The target is a carrier domain-containing protein from Pseudomonadota.

Target sequence: MSARELWLKQALSELLEVDAAQISVTQTFAEQGVDSLIGLRLTRKLEDALGVEVDLEWLFDHPSIHALAQFLDSRFGALDATPSRMDHQRRIDA

Starting nanobody, numbered sequentially along the chain: EVQLVESGGGVVQPGGSLRLSCVASRIILGLNIVAWYRQTPGNQRDWLATISRSGGTMYADSVKGRFTVSRDNAKNTVYLQMNSLRPEDTALYYCRDLKNGYWGQGTLVTVSS

Predicted structure:
């Protein structure tokens, strides 16, 4: 499981109020109960973490944790498992 | 321990309708995020629809417009209304409580002339 997948899994566990063990990285967001409200909240968490605007469409185009993580890694680079992973990904534009 | 019970399956002609029910066997647990699946022999379970705690609904493309998921919190029950049924809808239908991971035992739907 990539660091990006783990981050997304933990974020969804929090938003859905479901144990992380119940969150699948391969089943779709829709299957797991991510409605438009939860989807919007996930995009806001991603915006905060990435420091860029996140389009809700990304969740539809990449509709699982695995697919979305691959997309985010391809666009923003893979998260490093080392302690310095926060240098650029957490910047918030005003 | 059985936590969910599906009912309402049966035999119906093509174009017909059925309404399935999913009830928690222990009312204390309550139903949370509930999803419906179906399975034919030799295949994986296919997701059909999910209903959130707040009543938001999501559907697989294969059933969108024909199936409707709903809930009645007073009865601790989730429903799957199946309209315009086709022979390919013949399957064993399951509900699942996604918060707790519980499955029902399934109810059989047969669509045949």
């Amino acid at each position: 499981m990539s660091a990006r997948e783990l981050w997304l899994k933990q974020a969804l566990s929090e938003l859905l109020e479901v144990d992380a063990a119940q969150i699948s990285v391969t089943q779709t967001f829709a299957e797991q109960g991510v409605d438009s409200l939860i989807g919007l909240r996930l995009t806001r968490k991603l915006e905060d973490a990435l420091g860029v605007e996140v389009d809700l469409e990304w969740l539809f185009d990449h509709p699982s944790i695995h697919a979305l993580a691959q997309f985010l890694d391809s666009r923003f680079g893979a998260l490093d498992a080392t302690p310095s992973r926060m240098d650029h990904q957490r910047r918030i534009d005003a | 321990e059985v936590q969910l019970v599906e009912s309402g399956g049966g035999v119906v002609q093509p174009g017909g309708s059925l309404r399935l029910s999913c009830v928690a066997s222990r009312i204390i647990l309550g139903l949370n995020i509930v999803a419906w699946y179906r399975q034919t022999p030799g295949n994986q379970r296919d997701w059909l629809a999910t209903i959130s705690r707040s009543g938001g609904t999501m559907y697989a493309d294969s059933v969108k417009g024909r199936f409707t998921v709903s809930r009645d919190n007073a009865k601790n029950t989730v429903y799957l209304q199946m309209n315009s049924l086709r022979p390919e809808d013949t399957a064993l239908y399951y509900c699942r409580d996604l918060k707790n991971g519980y499955w029902g035992q399934g109810t059989l739907v047969t669509v045949s002339s």

All structures and binding effects here are computed, and none has been tested by experiment.

The first variant changes the binder's G to S at position 30, R to K at position 53 and G to A at position 56. G30 in CDR1 has no stable contact, while in CDR2, R53 forms a salt bridge with target E17 and G56 grazes target D35. Predicted affinity increases, and all three edits enter the baseline, the best design so far. K53 keeps the bridge and S30 still has no partner. A56 and S52 now rest against target D35, S54 hydrogen-bonds to it, and I33 reaches target G33. A closer fit around D35 probably helps, though no edit is isolated.

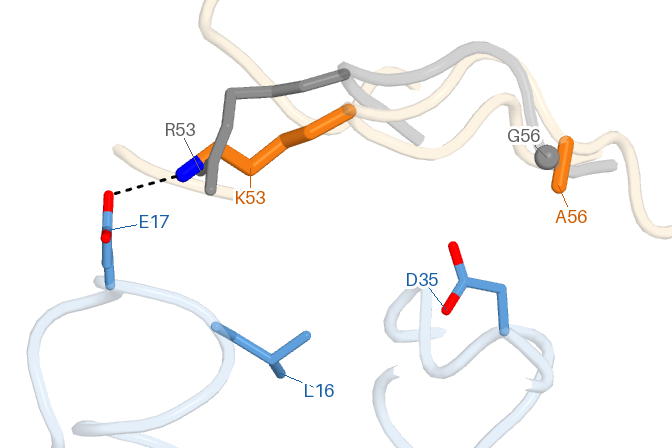
R to K at position 53 and G to A at position 56, with old side chains gray, new ones orange, and target L16, E17 and D35 blue. Only one of the repeated predictions is pictured each time, with dashes for its possible hydrogen bonds; only those that persist from model to model count as bonds in the text.

The next edits are M to F at position 58, K to R at position 99 and N to P at position 100. M58 in CDR2 covers target A30 and G33; in CDR3, K99 lies against target V18 and N100 brushes Q22. The modelled interaction gets much weaker, with no reliable placement on the target. The rigid ring at 58 or proline's backbone constraint could be responsible.

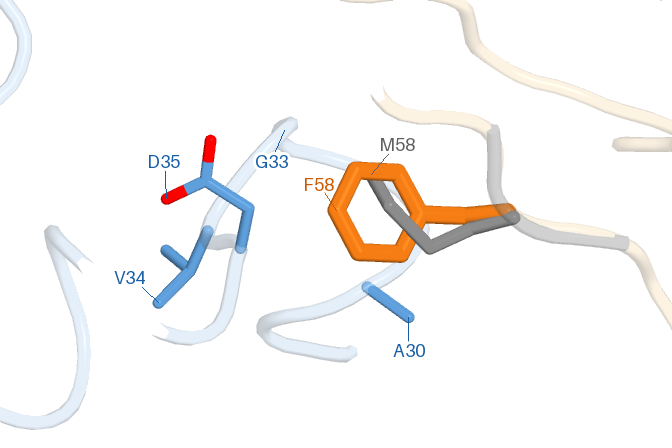
M to F at position 58, overlaid on the baseline pose near target A30, G33 and D35.

Another variant combines I to L at position 33, K to Y at position 53 and N to Y at position 100. I33 in CDR1 touches target L16 and G33, K53 pairs with E17, and N100 skims Q22. This is a far poorer predicted binder, with an uncertain pose. Losing the positive charge facing E17 is a plausible cause.

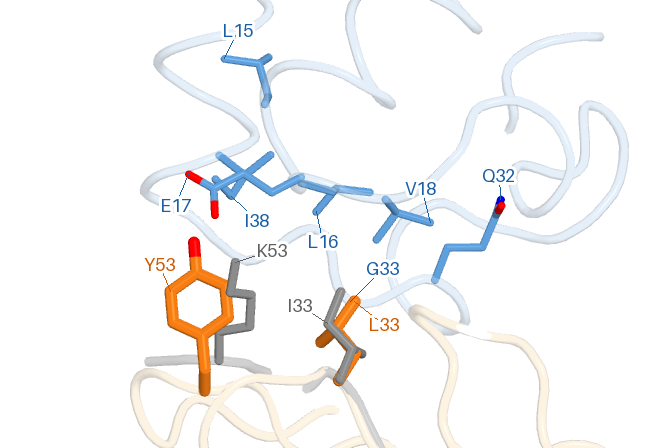
I to L at position 33 and K to Y at position 53, overlaid on the baseline pose near target L16, E17 and G33.

S to P at position 52 comes with L to G at position 98 and N to Q at position 100. S52 hydrogen-bonds to target D35, L98 in CDR3 lightly touches V18, Q22 and E31, and N100 grazes Q22. Predicted affinity decreases, and the new contacts are unclear. Proline lacks serine's hydroxyl, and glycine may loosen CDR3.

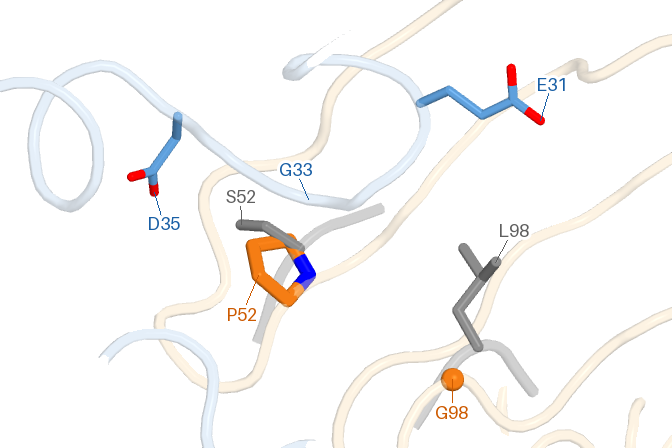
L to G at position 98 and S to P at position 52, with target E31, G33 and D35.

Next are I to R at position 33, T to F at position 50 and S to T at position 52. I33 meets target L16 and G33, T50 hydrogen-bonds to the E31 backbone, and S52 bonds to D35. The modelled interaction weakens sharply, leaving no dependable pose. Phenylalanine cannot make T50's bond, and the larger side chains may crowd the interface.

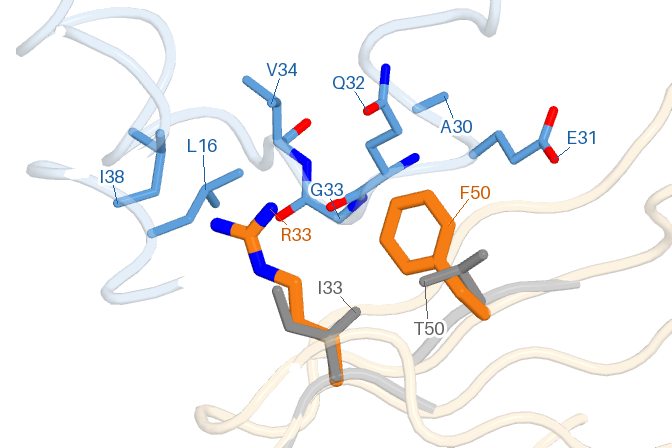
I to R at position 33 and T to F at position 50, overlaid on the baseline pose near target L16, E31 and G33.

M to D at position 58, K to L at position 99 and N to H at position 100 replace residues touching target A30 and G33, V18 and, faintly, Q22, respectively. Predicted affinity falls steeply, and no clear pose emerges. Adding negative charge and removing positive charge probably suit this acidic site poorly.

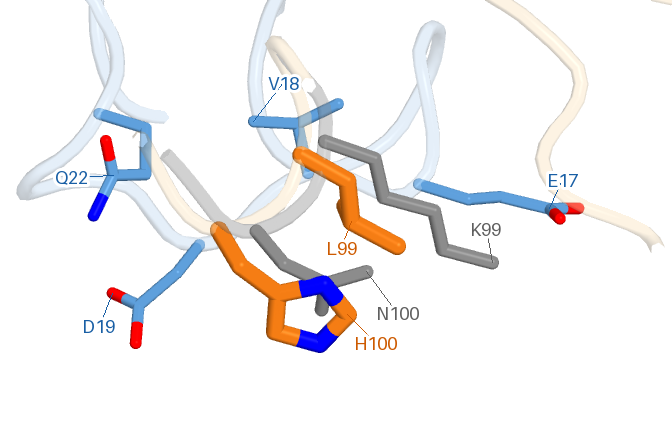
K to L at position 99 and N to H at position 100, overlaid on the baseline pose near target V18, D19 and Q22.

The following variant makes N to S at position 32 and N to R at position 100. N32 in CDR1 has no lasting contact, and N100 only brushes target Q22. It is a better predicted binder and becomes the baseline. S32 remains unpartnered, R100 grazes target D19 and Q22, and K99 gains a backbone-to-backbone hydrogen bond with D19. I33 loses its contact with target G33, and S52 its packing against D35. Extra positive charge near D19 may help CDR3 settle, but the edits cannot be separated.

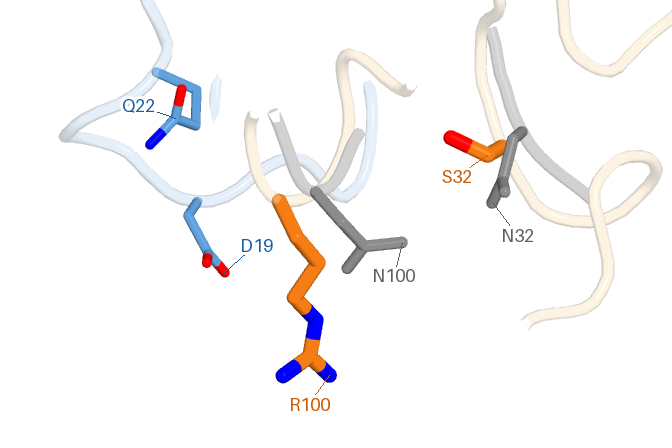
N to R at position 100 and N to S at position 32, with target D19 and Q22.

On this baseline come S to G at position 52, K to R at position 53 and K to L at position 99. S52 bonds to target D35, K53 to E17, and the K99 backbone to that of D19. The modelled interaction becomes far weaker and its geometry uncertain. Arginine at 53 already bridges to E17 in the starting design, so the lost hydroxyl at 52 or charge at 99 is the likelier cause.

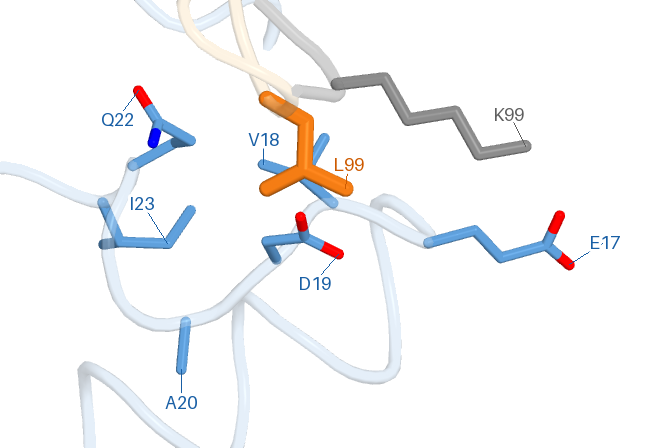
K to L at position 99, overlaid on the baseline pose near target E17, V18 and D19.

S to T at position 52, K to M at position 53 and L to Y at position 98 alter residues now contacting target D35, E17 and Q32, respectively. The result is a much poorer predicted binder without a trustworthy pose. Methionine cannot form the E17 salt bridge, which may account for part of the loss.

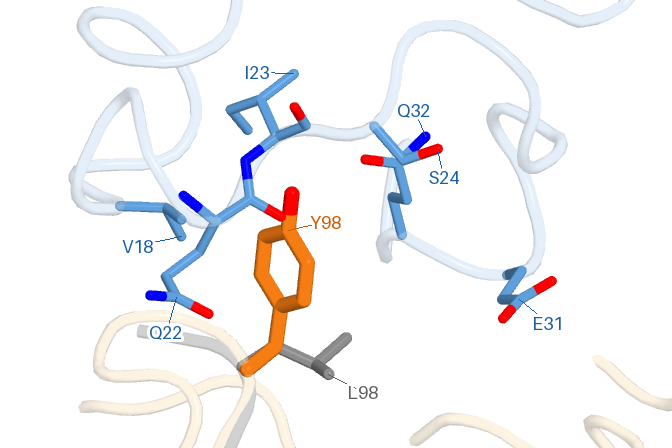
L to Y at position 98, overlaid on the baseline pose near target Q22, E31 and Q32.

A CDR3 variant carries R to G at position 96, L to F at position 98 and R to L at position 100. R96 hydrogen-bonds to target Q22, L98 leans on Q32, and R100 skims D19 and Q22. Predicted affinity decreases greatly, with the placement unresolved. Removing both arginines likely costs the Q22 bond and some electrostatic attraction.

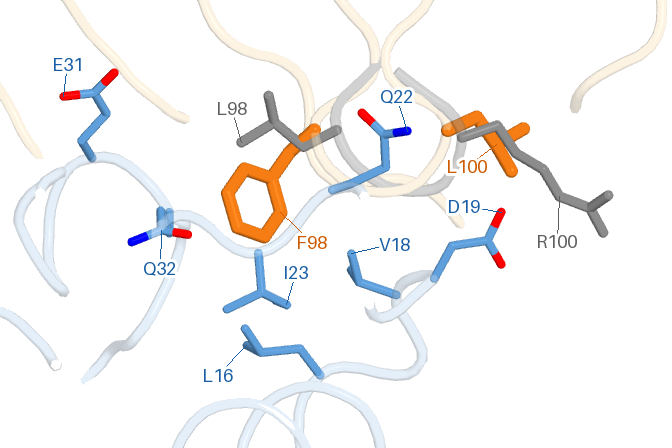
L to F at position 98 and R to L at position 100, overlaid on the baseline pose near target D19, Q22 and Q32.

Then come I to P at position 33, K to R at position 53 and L to R at position 98. I33 touches target L16, K53 pairs with E17, and L98 rests on Q32. The modelled interaction gets stronger, and all three edits join the baseline. P33 sits against target V18 and G33, and R53 keeps the E17 bridge. R98 retains the Q32 contact while adding a hydrogen bond to target Q27 and a salt bridge with E31. S52 again nestles against target D35, and K99 bonds to the E17 backbone. Arginine seems suited to 98, since its stem can pack while its charged tip reaches polar partners, although the other edits may contribute.

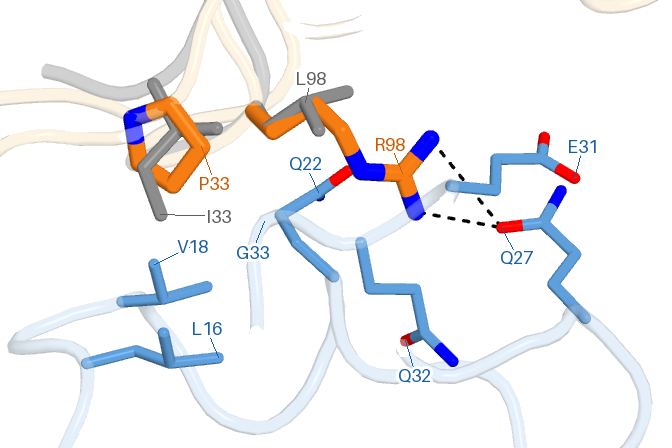
L to R at position 98 and I to P at position 33, with target V18, Q27, E31, Q32 and G33.

S to R at position 54 is paired with R to K at position 98. S54 hydrogen-bonds to target D35, and R98 engages Q27, E31 and Q32. Predicted affinity drops markedly. R54 bridges to target D35 and touches L37, but K98 keeps only the Q27 bond. This suggests that charge alone is insufficient at 98, though bulk at 54 could also hurt.

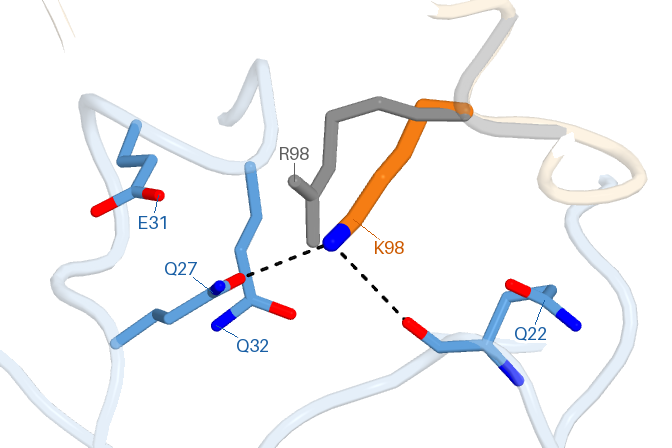
R to K at position 98, with target Q27, E31 and Q32.

Another variant has T to I at position 50, S to E at position 52 and R to P at position 98. T50 bonds to the target E31 backbone, S52 to D35, and R98 to Q27 and E31. It is a far poorer predicted binder, with no settled pose. All three side-chain hydrogen-bond donors disappear, and glutamate may repel D35.

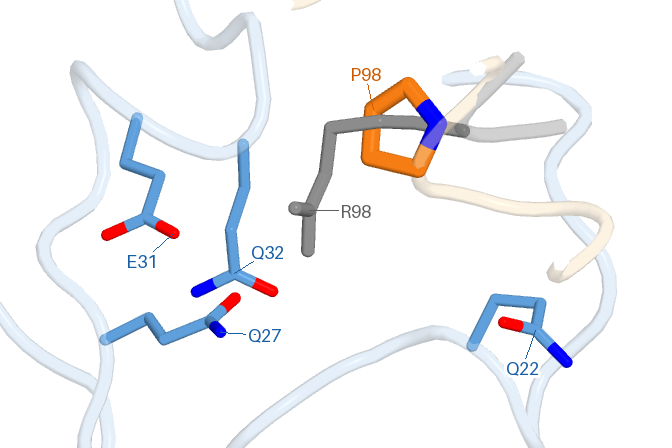
R to P at position 98, overlaid on the baseline pose near target Q27, E31 and Q32.

T to V at position 50 accompanies R to Y at position 98 and R to G at position 100. T50 and R98 both hold target E31, while R100 brushes D19 and Q22. The modelled interaction gets much weaker, and its contacts cannot be assigned. Losing both a hydroxyl and a charge directed at E31 is a likely reason.

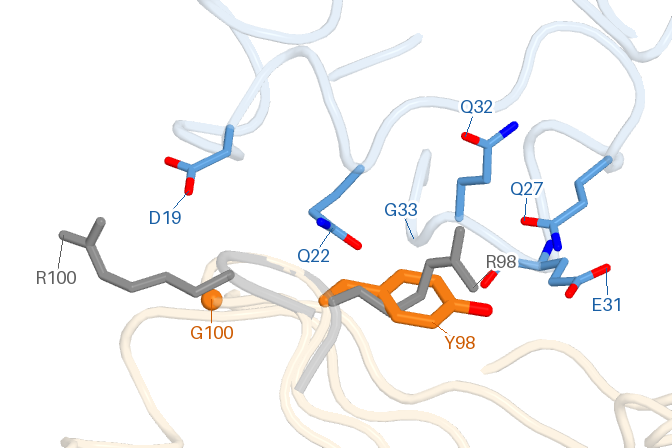
R to Y at position 98 and R to G at position 100, overlaid on the baseline pose near target D19, Q22 and E31.

A to R at position 56 comes with K to R at position 99. A56 lies against target D35; K99 touches V18 and bonds to the backbones of E17 and D19. Predicted affinity decreases sharply. Yet both arginines preserve these contacts, and R56 adds a hydrogen bond to target S36, so the contacts do not explain the result.

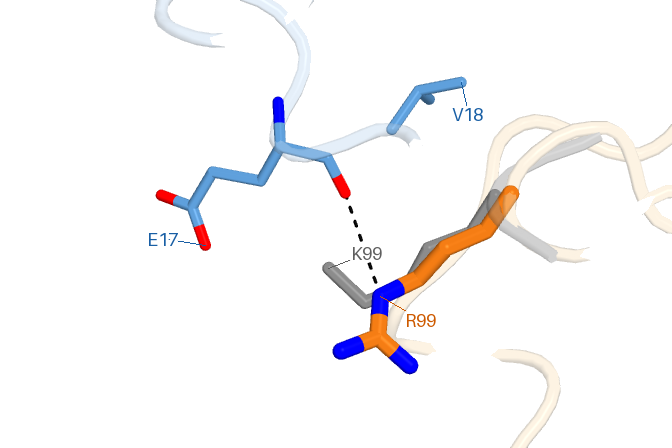
K to R at position 99, with target E17 and V18.

Next come R to Y at position 98, R to N at position 100 and G to Y at position 101. R98 engages target Q27, E31 and Q32, R100 grazes D19 and Q22, and G101 just reaches Q22. The variant is a much poorer predicted binder whose placement is unreliable. CDR3 probably suffers from trading positive charge for aromatic bulk.

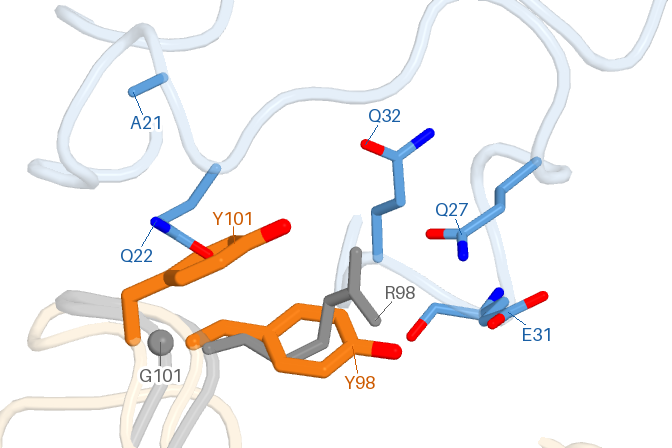
R to Y at position 98 and G to Y at position 101, overlaid on the baseline pose near target Q22, Q27 and E31.

S to Q at position 52 joins R to N at position 96 and R to H at position 100. S52 bonds to target D35 and R96 to Q22, while R100 skims D19 and Q22. The modelled interaction weakens greatly, without a credible pose. Glutamine may be too long at 52, and asparagine too short at 96.

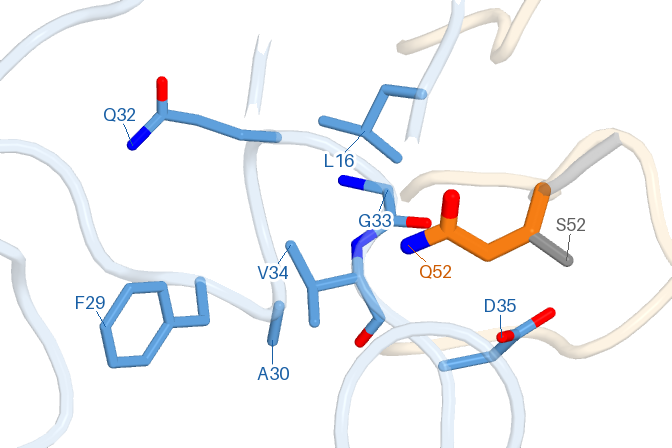
S to Q at position 52, overlaid on the baseline pose near target G33, V34 and D35.

The best design overall is a far better predicted binder than the start. It carries S30, S32, P33, A56, R98 and R100, with position 53 back at its original arginine.

Final sequence: EVQLVESGGGVVQPGGSLRLSCVASRIILSLSPVAWYRQTPGNQRDWLATISRSGATMYADSVKGRFTVSRDNAKNTVYLQMNSLRPEDTALYYCRDRKRGYWGQGTLVTVSS

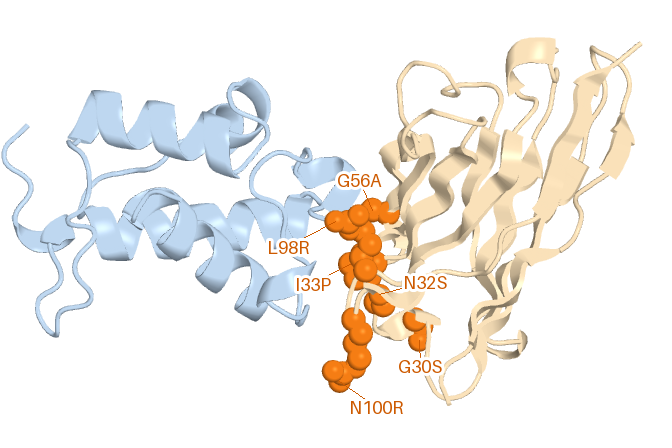
The final complex, with the target pale blue, the binder pale orange and side chains that differ from the start as orange spheres.

The predictions favor well-placed positive charge against this acidic site: arginine or lysine at binder position 53 for target E17, and arginine at 98 for target Q27, E31 and Q32. They also favor keeping R96 for target Q22, K99 along target E17 to D19, and R100 nearby. Around target D35, small side chains are preferred, namely S52, S54 and A56. Binder T50 and framework Y37 supply hydrogen bonds to target E31, while P33, M58 and framework W47 provide nonpolar packing around target V18, A30 and G33.

Variants that strip positive charge from 53 or CDR3, add acidic residues at 52 or 58, enlarge 50, 52, 54 or 56, or put an aromatic ring at 98 are all poorer predicted binders. Because every variant combines edits, these preferences remain inferences at any single position.